# An antibody Fv against a bacterial ClpX-type ZB domain

A helical tyrosine, offering both an aromatic face and a hydroxyl, marked this site on a bacterial ClpX-type ZB domain-containing protein. Beside it lay a leucine-rich patch rimmed with charged and polar residues.

Target sequence: MKNVACKSCYKESLTKDEVGISKKLLGEGDDDVLCLDCLAAYLDCSVDDLLDKIEEFKDEGCALFQ

Starting Fv: VH: EVQLVQSGAEVKKPGSSVKVSCKASGYTLSDYLMHWVRQAPGQGLEWIGYIFSLLDLTKYAQKFQGRVTLTSDKSTSTAYMELSSLRSEDTAVYYCARDDMRLRAFDVWGQGTTVTVSS VL: DIQMTQSPSSLSASVGDRVTITCRASEHVINYLSWYQQKPGKVPKLLIYNANNLHEGVPSRFSGSGSGTDFTLTISSLQPEDVATYYCQHTLKLPTTFGQGTRLEIK

This is the structural model for those sequences.
């Protein structure tokens, strides 16, 4: 079982969507995964903005969000 | 090879606007943050803002809010910075720079565009 | 906004010297700090990212250290081509800011 934690704040057990958006933005082979809160802080956007984009990627069929 | 090639130097009068282009090659422009940074003569580096087309995000430093607009055109792989209401203190070299989020650093820079604002 | 303060503002050193430049952040930035080299009339070039990672193609005489608020760029043996202004930058949050720069010259 994968226990994926946020690199920046060390939040554990990140959701599939959190891992997916990090891999979409940071690359699939990287250990550097950020939770939604830390990713939103880096981009200076809201978590809701990221959730909306995740839904858009799902609607487009992106495999990272199965 | 990843490259950013900017438009040529501009001489502008106070109160006018300038639009600088930054053409990306060797990667998909919309997949990375594109930052804009300026450097006044003899001065350090000042962040202006970024555009991230993948997520439809555009952010500006407070100092430039209301005067700067960042856009991009996927079909030409080109990012643009427009700065309005120019003043003499806007005289600087303007750079576009790619942010690779893995690095959290600006790994590729354009060659710079000199904008001179004089009466 | 997080302020980045570099020390010294300028220095002169001899070829072969160990050179140390420091950067202090006004708030904790974890390890989200990068170093850039800018030669006169040239664009900035990334040297170090995430405080201590050497960017590809950068000579191994360059190294970075530190975390939190205090960071150091070291040149283990100064070479003539290292004459430049060096900048640190934090990327913890927006606005990202740069240090005021350190001008390095050869004696």

The structures and binding outcomes described here were all computed, not measured. Binder residues carry HC or LC for the heavy or light chain, and unprefixed residues belong to the target. Numbering is sequential along each chain.

Initially, CDR-H3 met that tyrosine, Tyr42, while CDR-H2 covered Leu25, Leu43 and Phe57, and CDR-L3 touched Asp44.

## Tyr42 and the Asp44 edge

The first candidate changed HC arginine 104 to leucine and LC leucine 94 to proline, and was predicted to grip the target better. The new residues kept their respective partners, Tyr42 and Asp44, while HC Arg102 gained a backbone hydrogen bond to Lys7. Removing a charge beside the ring or stiffening CDR-L3 may have helped. Both edits entered the baseline, the best design so far, on which each subsequent candidate was built.

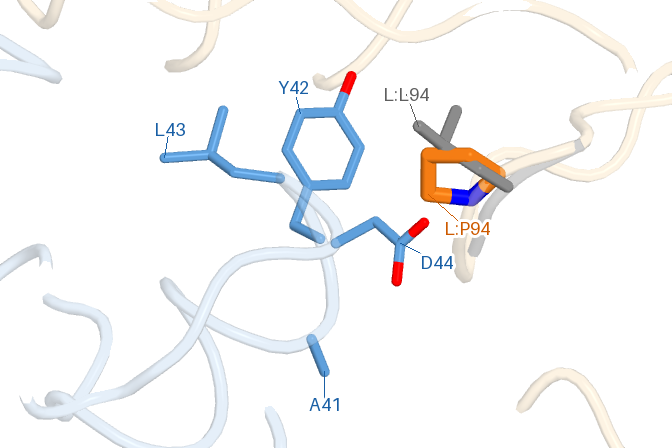
LC leucine 94 to proline near Leu43 and Asp44, with the old side chain gray, the new one orange and target residues blue. These views use one predicted model apiece and draw its polar contacts as dashes; the text goes by what most predictions agree on, which may be fewer bonds.

With HC tyrosine 50 to phenylalanine, HC lysine 59 to asparagine, HC arginine 102 to tyrosine and LC tyrosine 32 to leucine in place, predicted binding fell. Hydrogen bonds to Ser8 and the backbones of Leu43 and Asp44 disappeared. New ones, from HC Asn59 to Asp44 and HC Tyr102 to Asp32, apparently did not compensate.

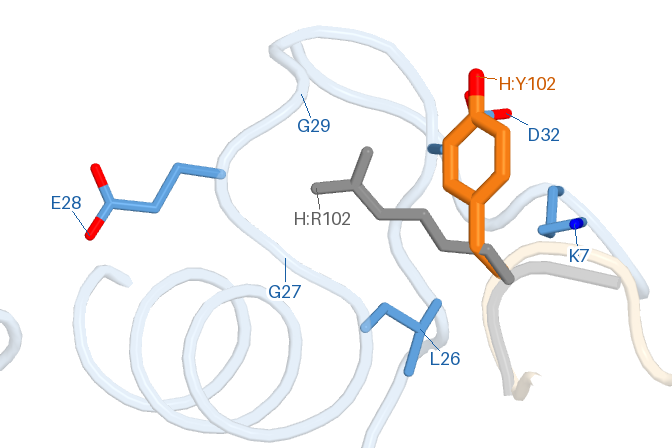
HC arginine 102 to tyrosine near Lys7, Leu26 and Asp32.

## The Lys7 and Ser8 loop

In the presence of LC tyrosine 32 to asparagine, modelled binding appeared essentially unaffected, and the baseline stood. The smaller amide in CDR-L1 gave up packing against Ser8 but preserved the hydrogen bond, and neighbouring LC Asn31 gained one to Tyr10. These polar contacts may have made the ring dispensable.

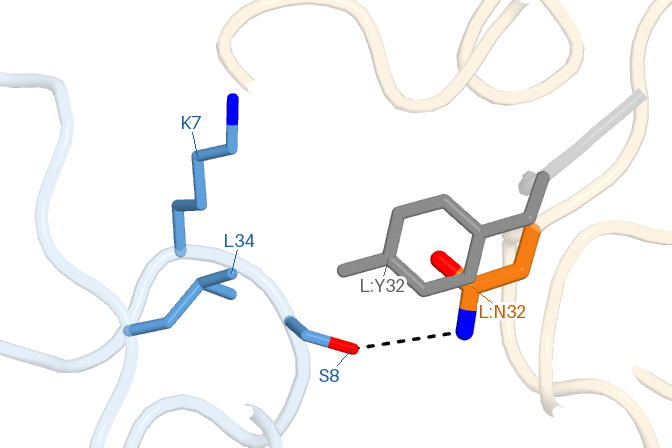
LC tyrosine 32 to asparagine beside Lys7, Ser8 and Leu34.

With LC asparagine 50 to threonine, the Fv was predicted to hold the target better. This CDR-L2 asparagine had only grazed Lys7, and threonine made no lasting target contact. However, LC Tyr32 and LC Thr91 now settled against Tyr42, suggesting an indirect benefit. The edit joined the baseline.

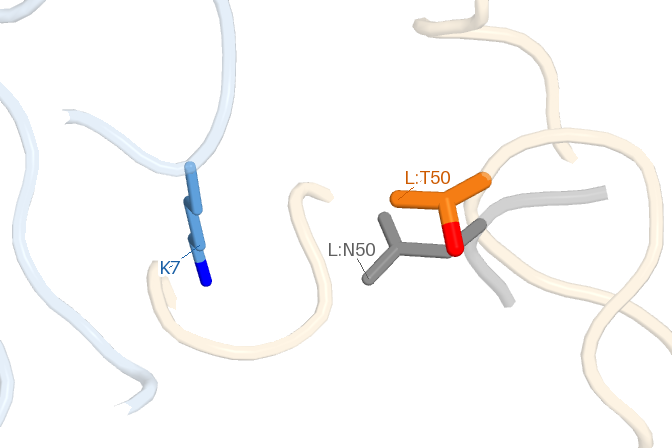
LC asparagine 50 to threonine, shown with Lys7.

## CDR-H3 and its neighbours

With HC leucine 55 to methionine, HC aspartate 99 to glutamate, HC arginine 102 to threonine and LC proline 94 to serine in place, computed binding dropped. Backbone hydrogen bonds from HC 55 to Lys53 and HC 102 to Lys7 were lost, as was the bond from LC Tyr32 to Ser8. HC Glu99 still bonded to Tyr42 but no longer lay against it. LC Ser94 added a main-chain bond with Ala41, seemingly too little to offset these losses.

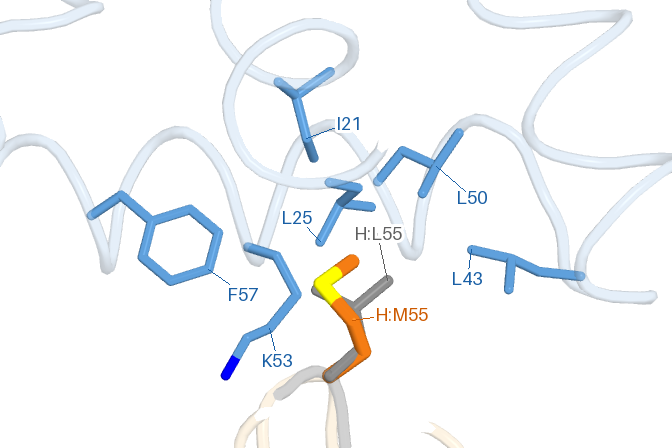
HC leucine 55 to methionine among Leu25, Lys53 and Phe57.

In the presence of HC aspartate 99 to lysine and LC tyrosine 32 to leucine, predicted binding appeared greatly diminished. The complex could not be modelled reliably, so the new contacts were unknown. Chemically, the edits reversed the charge of a hydrogen-bond partner of Tyr42 and removed the hydroxyl available to Ser8, and either could have mattered.

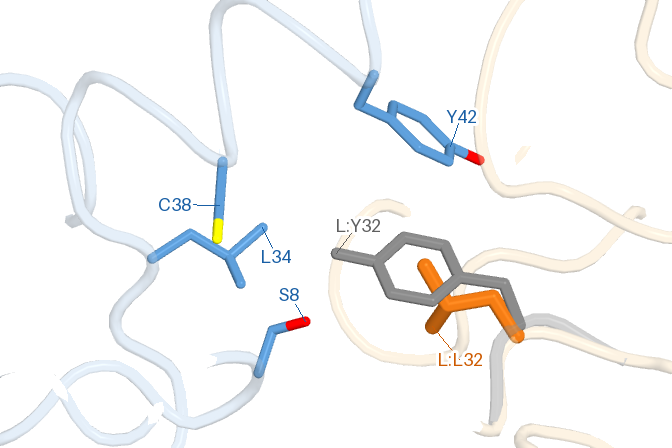
LC tyrosine 32 to leucine, superposed on the earlier design's pose, near Ser8 and Tyr42.

With HC arginine 102 to tryptophan, HC leucine 104 to arginine, LC tyrosine 32 to tryptophan and LC leucine 92 to asparagine, the candidate was predicted to grip far worse. HC Trp102 kept Leu26 but lost Lys7 and Asp32, while LC Trp32 left Ser8 and Tyr42 for Lys7. HC Arg104 still met Tyr42, and LC 92 stayed peripheral. The bulky indoles, the restored charge or both may have disturbed the fit around Tyr42.

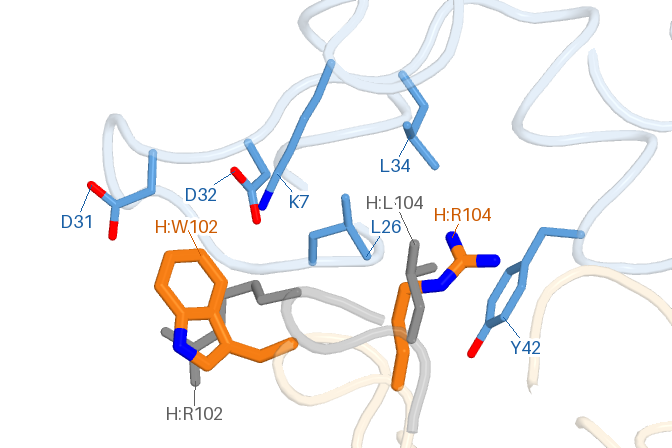
HC arginine 102 to tryptophan and HC leucine 104 to arginine near Lys7, Leu26 and Tyr42.

## The charged rim

With HC lysine 59 to threonine in place, predicted binding declined. Threonine still touched Asp44 but lost the hydrogen bond to its backbone. Asparagine had lost that bond too, suggesting that it depended on lysine's reach.

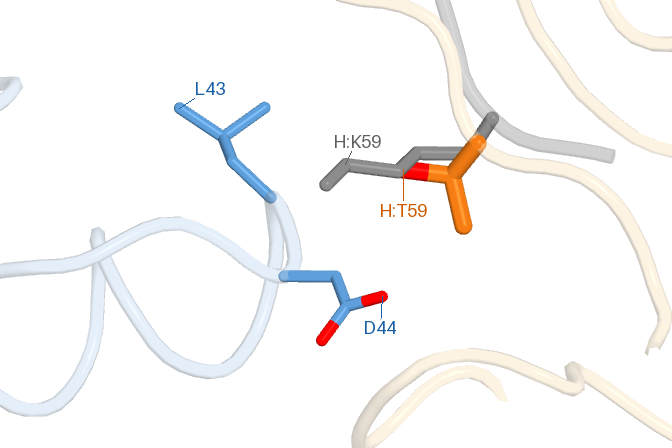
HC lysine 59 to threonine beside Leu43 and Asp44.

In the presence of HC aspartate 56 to asparagine, HC arginine 102 to asparagine, LC tyrosine 32 to aspartate and LC leucine 92 to proline, modelled binding appeared sharply diminished. HC 56 lost its salt bridge to Lys53, HC 102 its contact with Asp32, and LC 32 its packing against Ser8 and Tyr42. Hydrogen bonds to Lys7 and Ser8 survived, and others formed to the Leu26 and Tyr42 backbones, but apparently could not replace the lost charge pairing and packing.

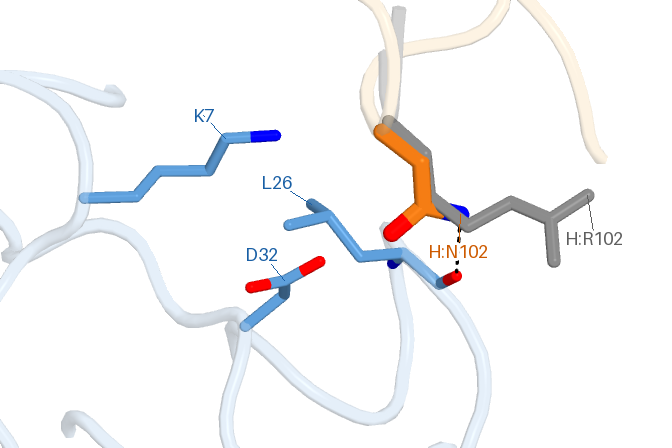
HC arginine 102 to asparagine near Lys7, Leu26 and Asp32.

## The light-chain flank

With LC leucine 92 to tyrosine, the predicted grip was about the same. Either side chain merely brushed Ala41 and Tyr42, so the ring added no real interface, and the edit was not kept.

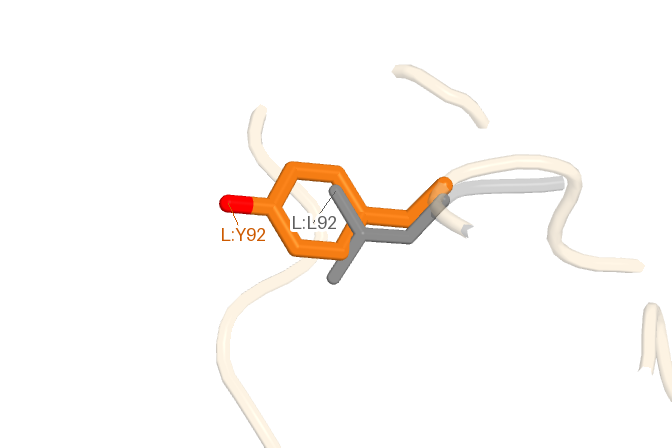
LC leucine 92 to tyrosine, with no target residue near enough to draw.

With HC leucine 104 to arginine and LC proline 94 to leucine in place, computed binding fell steeply. These reversions retained contact with Tyr42 and Asp44, but HC Arg102 lost its bond to Lys7, and LC Tyr32 and LC Thr91 came away from Tyr42. One or both positions therefore seemed to influence how neighbouring residues sat.

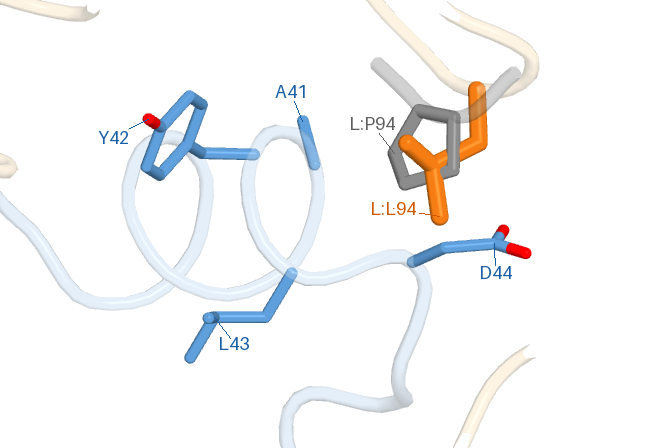
LC proline 94 to leucine beside Ala41 through Asp44.

In the presence of LC tyrosine 32 to phenylalanine, predicted binding appeared diminished. The ring still rested against Ser8 but could not hydrogen-bond to it, and both it and LC Thr91 lost Tyr42. Since asparagine had been tolerated, a polar group probably mattered more here than aromaticity.

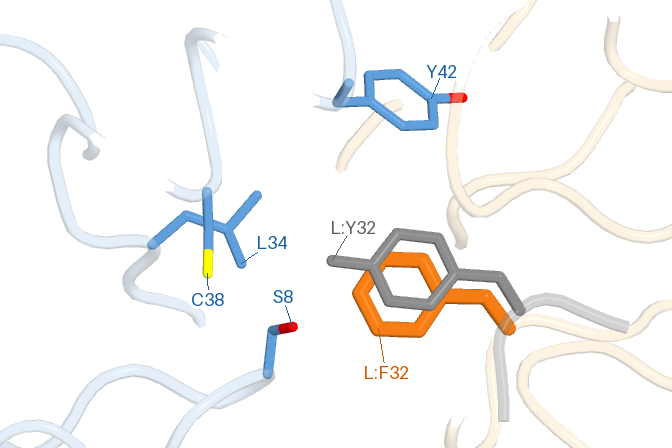
LC tyrosine 32 to phenylalanine near Ser8 and Tyr42.

## The patch around Leu25 and Leu43

With HC leucine 33 to isoleucine, HC leucine 55 to valine, HC leucine 57 to methionine and HC leucine 104 to glycine, the Fv was predicted to grip better. HC Ile33, in CDR-H1, reached Tyr42 as well as Leu43. HC Val55 gave up Leu25 but kept Lys53 and Phe57, and HC Met57 preserved contact with Leu43 and Cys45. HC Gly104 scarcely met Tyr42, suggesting that leucine's packing there was dispensable. No edit could be credited alone, and all four entered the baseline.

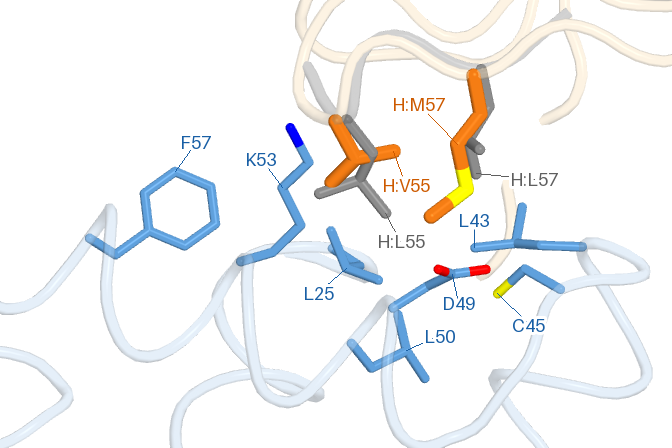
HC leucine 55 to valine and HC leucine 57 to methionine near Leu43, Cys45, Lys53 and Phe57.

With HC phenylalanine 52 to leucine, HC alanine 105 to leucine, LC isoleucine 30 to leucine and LC lysine 93 to arginine in place, predicted binding fell sharply. HC Leu52 lost Leu25 and only skimmed Leu43, while LC Tyr32 and LC Thr91 again left Tyr42. The other edited positions had been marginal contacts, making the missing ring a plausible but unproven cause.

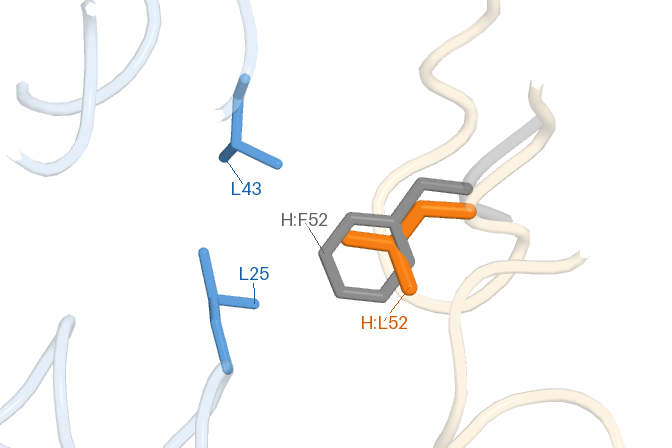
HC phenylalanine 52 to leucine beside Leu25 and Leu43.

In the presence of HC phenylalanine 52 to tyrosine, modelled binding appeared little changed, and the baseline stood. Both rings lay against Leu25 and Leu43, and the added hydroxyl found no target partner.

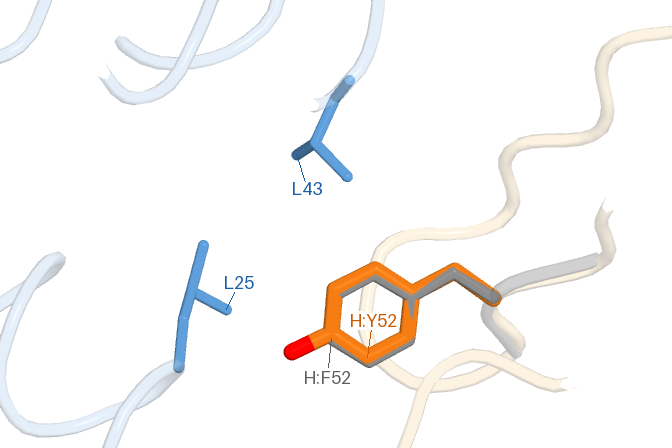
HC phenylalanine 52 to tyrosine beside Leu25 and Leu43.

## The whole interface

The best design carried HC Ile33, HC Val55, HC Met57, HC Gly104, LC Thr50 and LC Pro94. It was predicted to bind far better than the starting Fv, with a confidently modelled interface.

Final Fv: VH: EVQLVQSGAEVKKPGSSVKVSCKASGYTLSDYIMHWVRQAPGQGLEWIGYIFSLVDMTKYAQKFQGRVTLTSDKSTSTAYMELSSLRSEDTAVYYCARDDMRLGAFDVWGQGTTVTVSS VL: DIQMTQSPSSLSASVGDRVTITCRASEHVINYLSWYQQKPGKVPKLLIYTANNLHEGVPSRFSGSGSGTDFTLTISSLQPEDVATYYCQHTLKPPTTFGQGTRLEIK

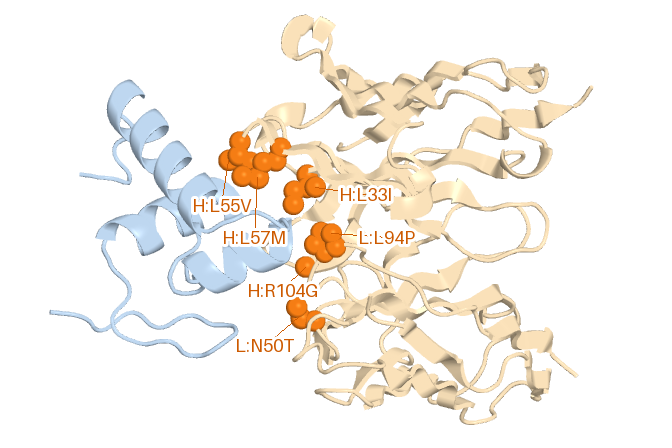
The final complex, with the target pale blue, the binder pale orange and side chains changed from the start as orange spheres.

The predictions favored surrounding Tyr42 with a hydrogen-bonding aspartate at HC 99 and packing from HC Ile33, HC Met101, LC Tyr32 and LC Thr91. Over Leu25, Leu43 and Phe57, they favored an aromatic ring at HC 52 with nonpolar side chains at HC 54, 55 and 57.

At the rim, single edits supported a long donor at HC 59 for the Asp44 backbone, a hydrogen-bonding group at LC 32 for Ser8, and threonine at LC 50. Combined edits gave less direct support for keeping HC Tyr50, HC Asp56, HC Arg102 and LC Pro94. The predictions disfavored shortening HC Lys59 or stripping LC Tyr32 of its hydroxyl and, more tentatively, placing a positive charge at HC 99 or HC 104 or removing the ring at HC 52.